# Nanobody variants against an acidic cupin surface

A tryptophan surrounded by aspartates and glutamates marked the binding site on the target, an (S)-ureidoglycine aminohydrolase cupin domain-containing protein from Actinomycetes.

Target sequence: MPDLPRVVCADVPHLDLGAPATDALACADRELATHAGVSVGLWEAGPGVDTDIEVDELFVVLSGAGTVTFDDGSSVQLRPGALVRLHAGERTRWEITERLRKLYVA

Starting nanobody: QVQLQESGGGLVQPGGSLRLSCAASGFTFSIKVSSWVRQAPGEGREWVSTILLRDDNTYYADSVEGRFTIARDNVKNTLYLLMDSLKSDDTAVYYCARGLHGINVGRYKYWGQGTQVTVSS

The predicted pose of the binder on its target:
């Protein structure tokens, strides 16, 4: 039997995600595992504003603050504990006010 | 690990057409999008088009919608950009890129080396 570790990551809030990208949000991303056809990982963004077209994803905010706005005019406040669903093809605008970390399943 | 190689760029007159190709090797389940991004001289990177790998739905920047077509060939693992009605403003280096999270250019994990498209009159 394969000896995959049961603990995927012992300290999700503090795992080093590496050097951030040189984009508007200074994003960092680290995939933790692929299991049952889905990816689980961590994403981090610094203060700033950017837009995106999303993929299917669930995420929970671990730390930080911001708002995501959808093209139907609705918005979601991002704060620790928020569990958010994104649908593939949604156009979004992210405004991060405090460096934000999320755990995602996509 | 994924490796990406663009081809098909060149010099074309306004109103002309080009087809760009991006051959991909390597594979991972974490890749969800495949995109074209361009960079004109002295400017930042500009998203052009995306195809979602789950269902092949396509998305375009307003500046290219109706003129450009993104497509892929699953068998050859190749991404295409068909560019029609080219304008001088389309002059740029065109990159293919793949990522996990949407179309934001800072979120793409894998990038090609780029292919130059020049539209001159």

All structures and changes in binding were computed rather than measured, reflecting how a structure prediction model rated each interface. Each mutant was made from and compared with the working design, the best so far. Numbering runs sequentially along each chain, not by an antibody scheme.

## K32->Y and I103->S

In the binder, K32 of CDR1 rested on target V55, while I103 of CDR3 lay against target D52 and I53, its backbone hydrogen bonding to D52. Predicted binding was weaker after the swaps. No reliable pose emerged to show which was responsible.

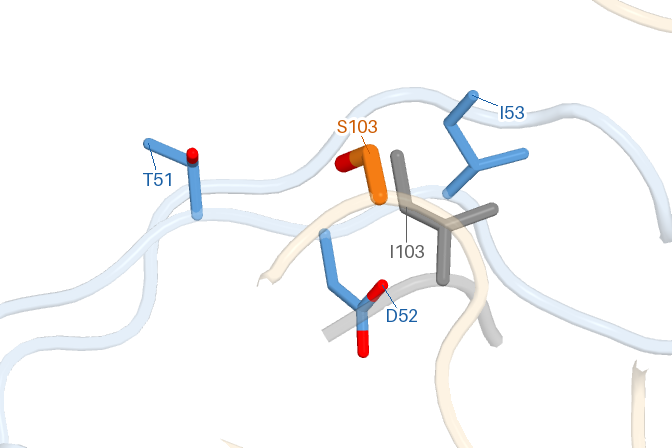
I103->S beside target T51, D52 and I53, with the old side chain gray, the new one orange and target residues blue. These views use one predicted model apiece and draw its polar contacts as dashes; the text goes by what most predictions agree on, which may be fewer bonds.

## R107->N

R107 in CDR3 leaned on target W43 and formed a salt bridge with target D52. Asparagine left the modelled interface about as good as before. It only grazed target C27 and W43, and binder L100 left target Y104, suggesting that the old contacts were dispensable.

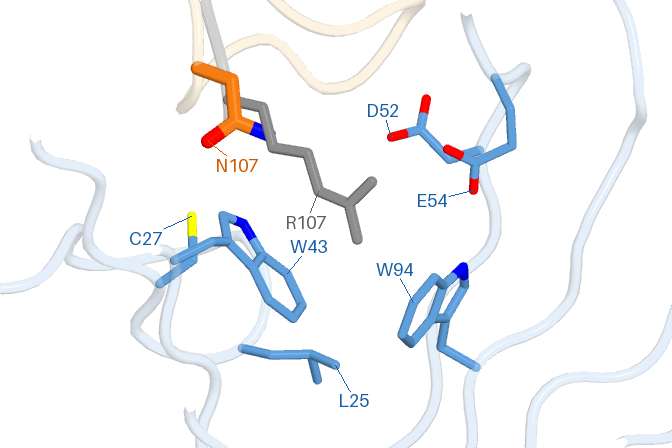
R107->N near target C27, W43 and D52.

## H101->K and N104->Q

Within CDR3, H101 hydrogen bonded to target E57, and N104 brushed target D23 and D50 to D52. This mutant made little difference to predicted binding. Binder Q104 met target D52, and K101 formed salt bridges with target E54 and E57, a gain perhaps cancelled by repulsion from the target's nearby K102.

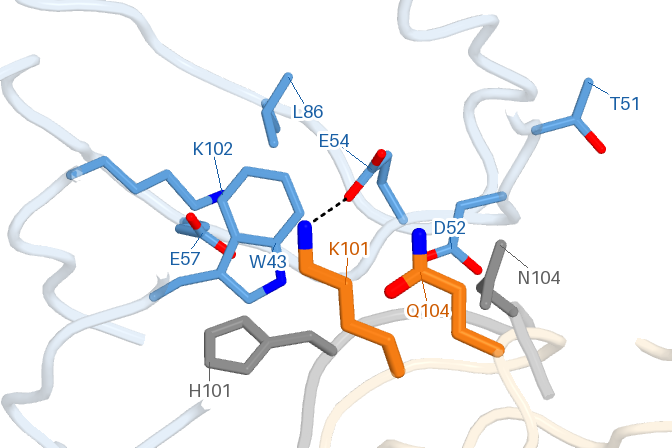
H101->K and N104->Q with target D52, E54, E57 and K102.

## Y59->G, G102->S and G106->A

Y59 of CDR2 lay on target I53. In CDR3, G102 skimmed target D52 and I53, and G106 target A21. The modelled interface deteriorated sharply, leaving no dependable pose. Removing the ring may have uncovered I53, or replacing the flexible glycines may have strained the loop.

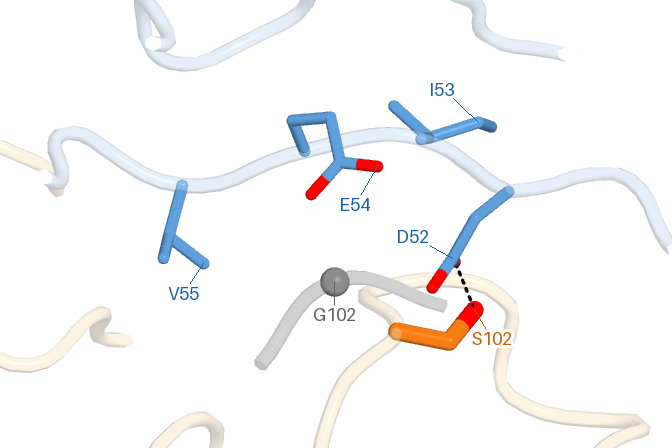
G102->S along target D52 to V55.

## L100->I

L100 in CDR3 sat against target Y104. With its isomer in place, predicted binding was essentially unchanged. The isoleucine made only glancing contact with target D29, V55 and Y104, so close packing here seemed unnecessary.

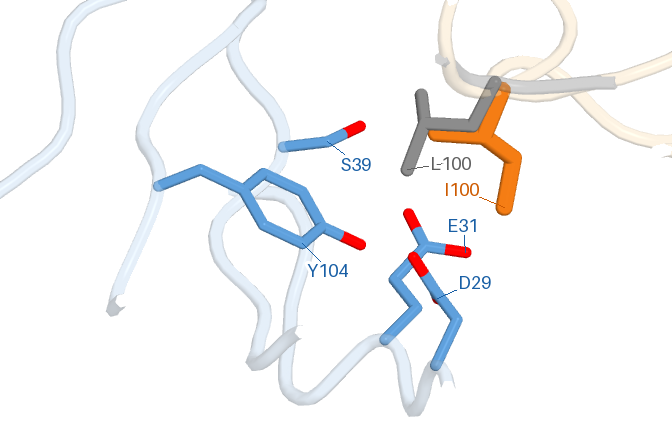
L100->I near target D29, E31 and Y104.

## N104->D and R107->Y

Binder N104 lay lightly against target D23, D50 and D52, and binder R107 engaged target W43 and D52. Swapping both weakened predicted binding, and the nanobody could not be placed with confidence. Since the arginine had proved replaceable, a new carboxylate among the target's aspartates was a plausible cause, although the bulky tyrosine could have contributed.

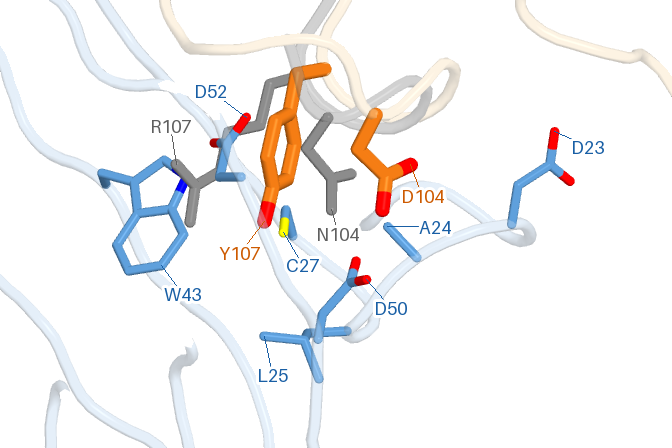
N104->D and R107->Y among target D23, W43, D50 and D52.

## L100->R and G102->K

Basic residues replaced binder L100, which touched target Y104, and binder G102, just within reach of target D52 and I53. The modelled interface neither improved nor deteriorated appreciably. R100 kept the Y104 contact and paired with target D29 and E57, while the new lysine hydrogen bonded to the target backbone at I53 and E54. The arginine's closeness to target K102, and the cost of stripping water from charges, may have offset these gains.

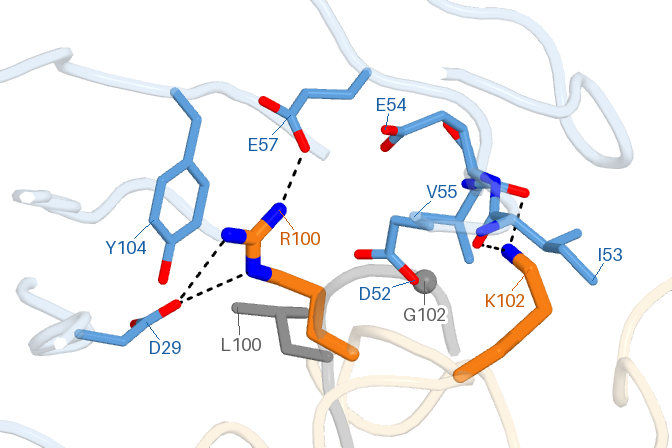
L100->R and G102->K with target D29, I53, E54 and E57.

## S30->K and R54->K

S30 of CDR1 hydrogen bonded to target E31, and R54 of CDR2 formed a salt bridge with target D56. Predicted binding stayed about level. Binder K54 preserved the bridge, so either positive side chain appeared to serve. Binder K30 traded the hydrogen bond for a faint contact with target T34, and L100 slipped off target Y104.

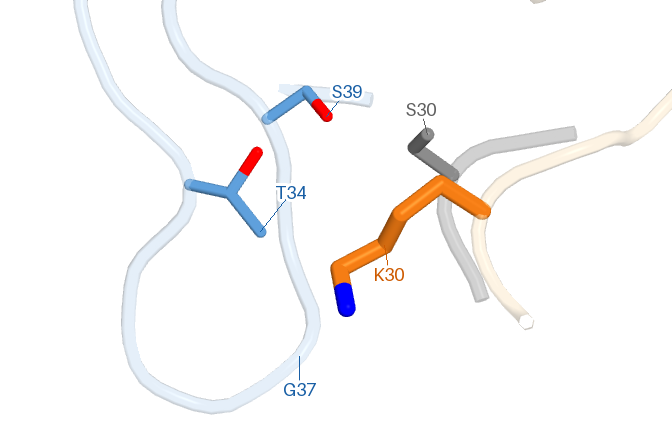
S30->K near target T34, G37 and S39, with the old binder laid onto the new pose.

## R107->D

This swap reversed the charge of binder R107, the partner of target W43 and D52. The modelled interface fared much the same. The aspartate accepted a hydrogen bond from W43, which perhaps compensated for sitting near the like charge of D52.

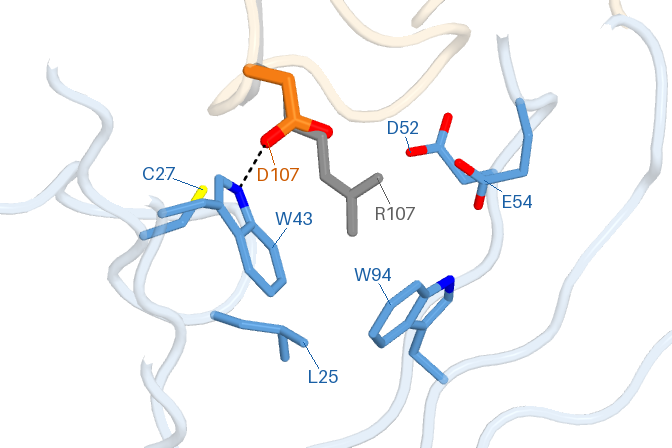
R107->D beside target W43 and D52.

## L100->Y and N104->S

Binder L100 adjoined target Y104, while binder N104 hovered by target D23 and D50 to D52. No clear change in predicted binding followed. The tyrosine settled on target D29, and the serine hydrogen bonded to target D50 and, through its backbone, D52. Such bonds may have done little more than replace bonds to water.

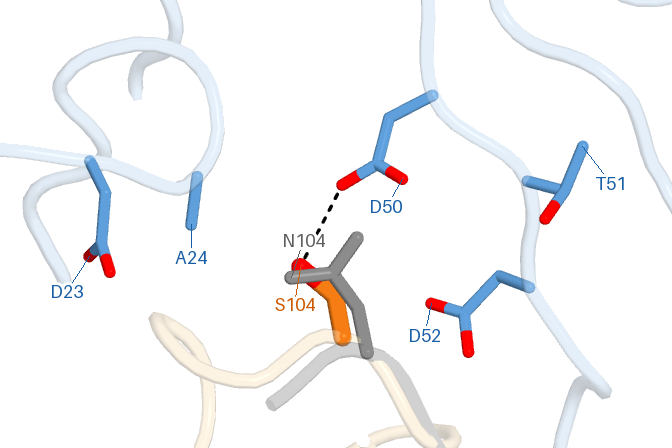
N104->S near target D23, D50 and D52.

## Y59->P, G102->L and N104->D

Binder Y59 covered target I53, and binder G102 and N104 loosely bordered the same strand. Predicted binding was much weaker, with no trustworthy pose. Proline could have distorted the CDR2 strand, leucine could have fitted poorly, and aspartate could have been repelled, but their effects were inseparable.

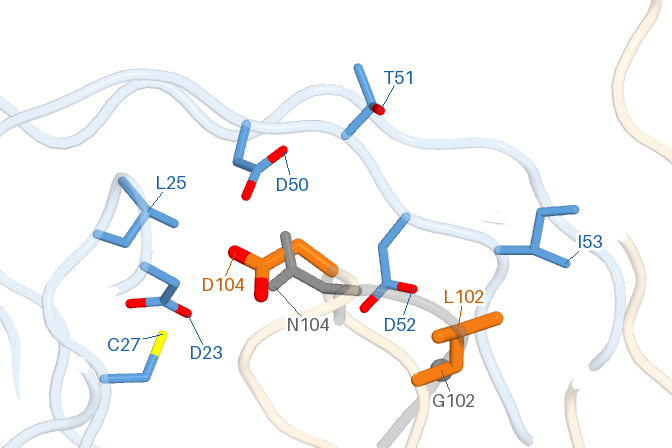
G102->L and N104->D near target D50, D52 and I53, with the mutant laid onto the earlier design's pose.

## L52->F and L100->I

L52 of CDR2 touched target A88, and binder L100 touched target Y104. The modelled interface improved greatly, and this mutant became the working design. F52 spread across target E54, V55 and A88, while I100 met target E31. Binder K32 gained target A106, and binder H101 took over from R107 against target W43. Because L100->I alone had been neutral, the phenylalanine probably supplied the gain, its broad ring covering surface that leucine could not reach.

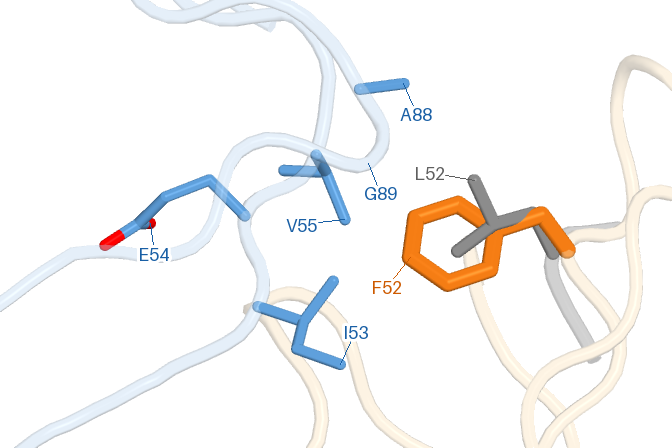
L52->F with target E54, V55 and A88.

## F29->S and H101->S

F29 of CDR1 rested on target T34 and G37. Binder H101 now hydrogen bonded to target D29 and nestled against target W43 and Y104. With serine at both positions, the modelled interface deteriorated. S29 scarcely reached T34, and S101 only brushed target V55 and E57, so lost ring packing at either site was the likely cost.

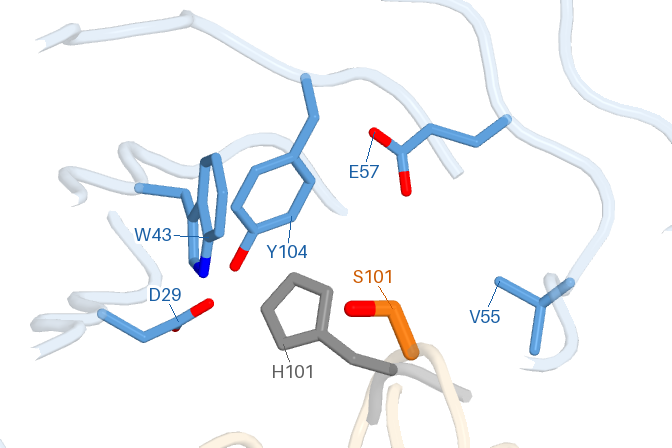
H101->S among target D29, W43, E57 and Y104.

## I103->L and N104->D

Binder I103 lay on target I53, its backbone bonded to target D52 and I53, while binder N104 hydrogen bonded along target D50 to D52. Predicted binding fell steeply, and the pose became uncertain. Every mutant carrying N104->D had lost ground, consistent with charge repulsion, although that swap was never made alone.

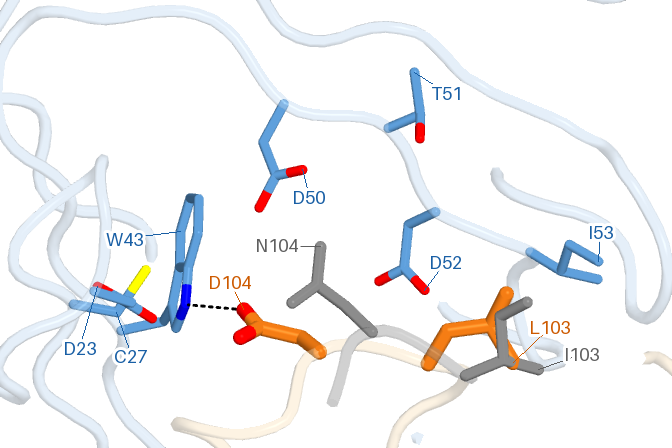
I103->L and N104->D along target D50 to I53.

## F29->Y

This swap added a hydroxyl to binder F29, the ring lying on target T34 and G37. The result was weaker predicted binding. Tyrosine kept T34 but lost G37, and binder S30, K32 and H101 lost contacts with target E31, A106 and W43, respectively. Although other contacts formed, the hydroxyl apparently suited this spot poorly and shifted the binder.

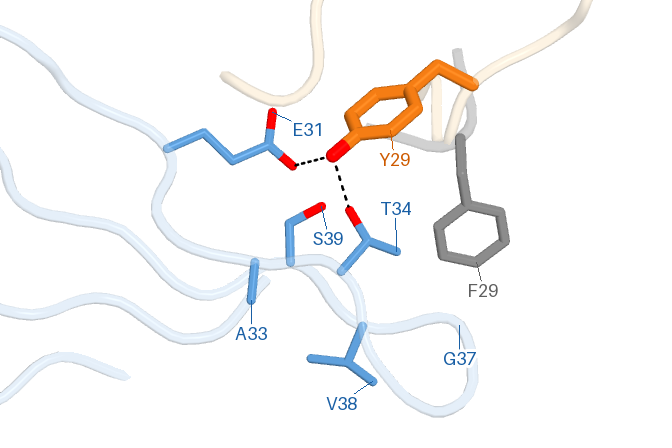
F29->Y near target E31, T34 and G37.

## R107->N

In the working design, binder R107 now formed salt bridges with target D23, D50 and D52 and touched target C27. Asparagine improved the modelled interface and was carried forward. It hydrogen bonded to target W43, while framework R45 paired with target D23, binder F52 reached target I53, and binder H101 bonded to target E57. The same swap had earlier been neutral, so its value seemed to depend on the fit established with F52 and I100.

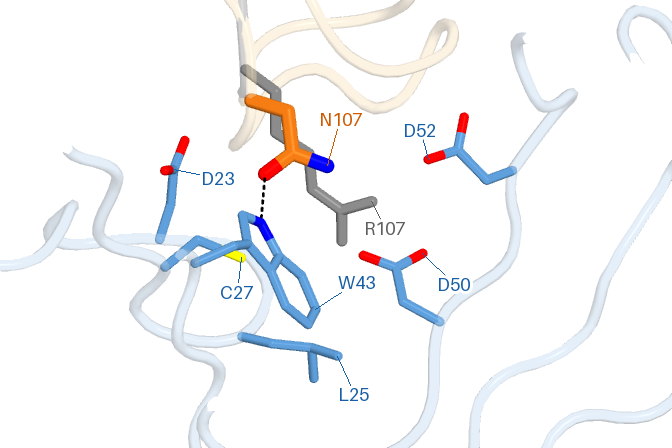
R107->N with target D23, W43, D50 and D52.

## I103->T, N104->M and Y108->F

Binder I103 and N104 ran along target D50 to I53, held by hydrogen bonds and the isoleucine's packing, whereas Y108 of CDR3 had no steady partner. Predicted binding grew stronger, and all three swaps entered the working design. T103 kept the backbone pairing and added hydrogen bonds to target D52 and the I53 backbone. M104 gave up the bonds to D50 and T51 but lay against target L25, D50, D52 and W94. Either the hydroxyl or the added nonpolar contact could have helped, and an indirect effect of F108 remained possible.

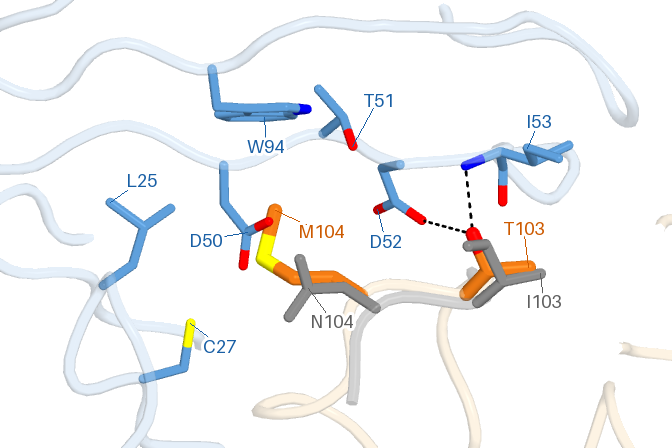
I103->T and N104->M with target L25, D52, I53 and W94.

## F29->S, Y59->W and N107->M

Binder F29 covered target T34, G37 and V38, binder Y59 met target I53, and binder N107 bonded to target W43. A large deterioration of the modelled interface followed. The tryptophan spanned target I53, G89 and R91, and the methionine target C27, D29 and W43, but the serine only grazed T34. The added bulk may have fitted badly, or failed to repay the lost CDR1 ring and W43 hydrogen bond.

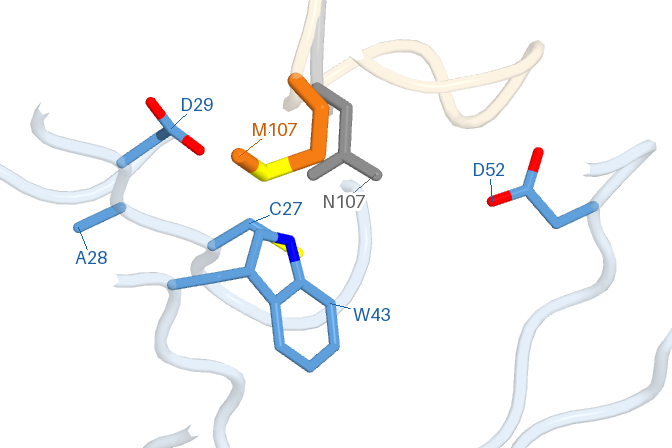
N107->M near target C27, D29 and W43.

## I100->F, G102->D and V105->A

These CDR3 residues touched the target only lightly: I100 at D29, V55 and Y104, G102 at D52, I53 and V55, and V105 at D23. Predicted binding was far weaker, and no convincing pose remained. The sparse original contacts did not explain the loss, though another carboxylate beside target D52 was a reasonable suspect.

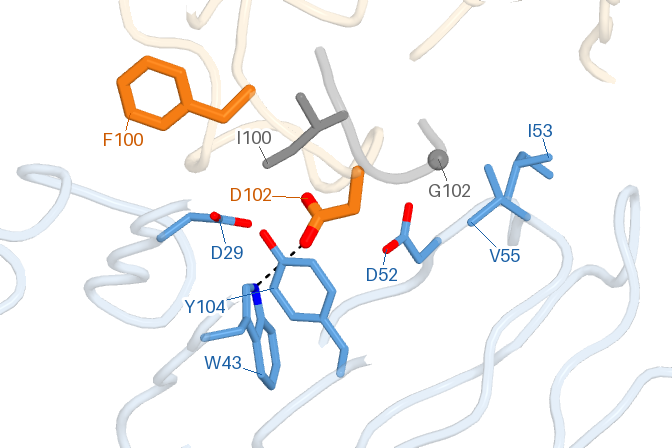
I100->F and G102->D among target D29, D52, V55 and Y104.

## What the target wants from a binder

The best design carried L52->F, L100->I, I103->T, N104->M, R107->N and Y108->F. Its interface was confidently modelled, and its predicted binding was far stronger than that of the start.

Final sequence: QVQLQESGGGLVQPGGSLRLSCAASGFTFSIKVSSWVRQAPGEGREWVSTIFLRDDNTYYADSVEGRFTIARDNVKNTLYLLMDSLKSDDTAVYYCARGIHGTMVGNFKYWGQGTQVTVSS

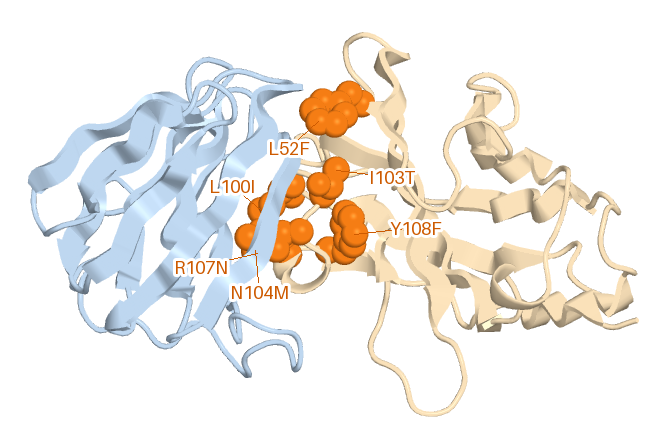
The final complex, with the target pale blue, the binder pale orange and side chains that differ from the start as orange spheres.

The predictions favored phenylalanine at binder position 52, over target I53 to V55, and at position 29, against target T34, G37 and V38. In CDR3 they favored histidine at 101, between target W43 and Y104 and bonded to D29 and E57, and a small neutral amide at 107 to bond with W43. As part of a joint change, they also preferred threonine at 103, paired with the target strand at D52 and I53, and methionine at 104, reaching target L25 and W94.

Around this core, binder W47 and Y59 covered target I53, binder K32 rested on target V55, and binder S30, R45 and R54 made polar links to target E31, D23 and D56, respectively. Binder position 100 accepted several side chains.

The predictions disfavored tyrosine at binder position 29. With less certainty, since the swaps came in groups, they also argued against serine at 29 or 101, aspartate at 102 or 104, and replacing Y59. Although the site was acidic, extra positive charge brought no predicted gain, and the modelled interface responded better to well-fitted nonpolar contacts and hydrogen bonds from neutral side chains.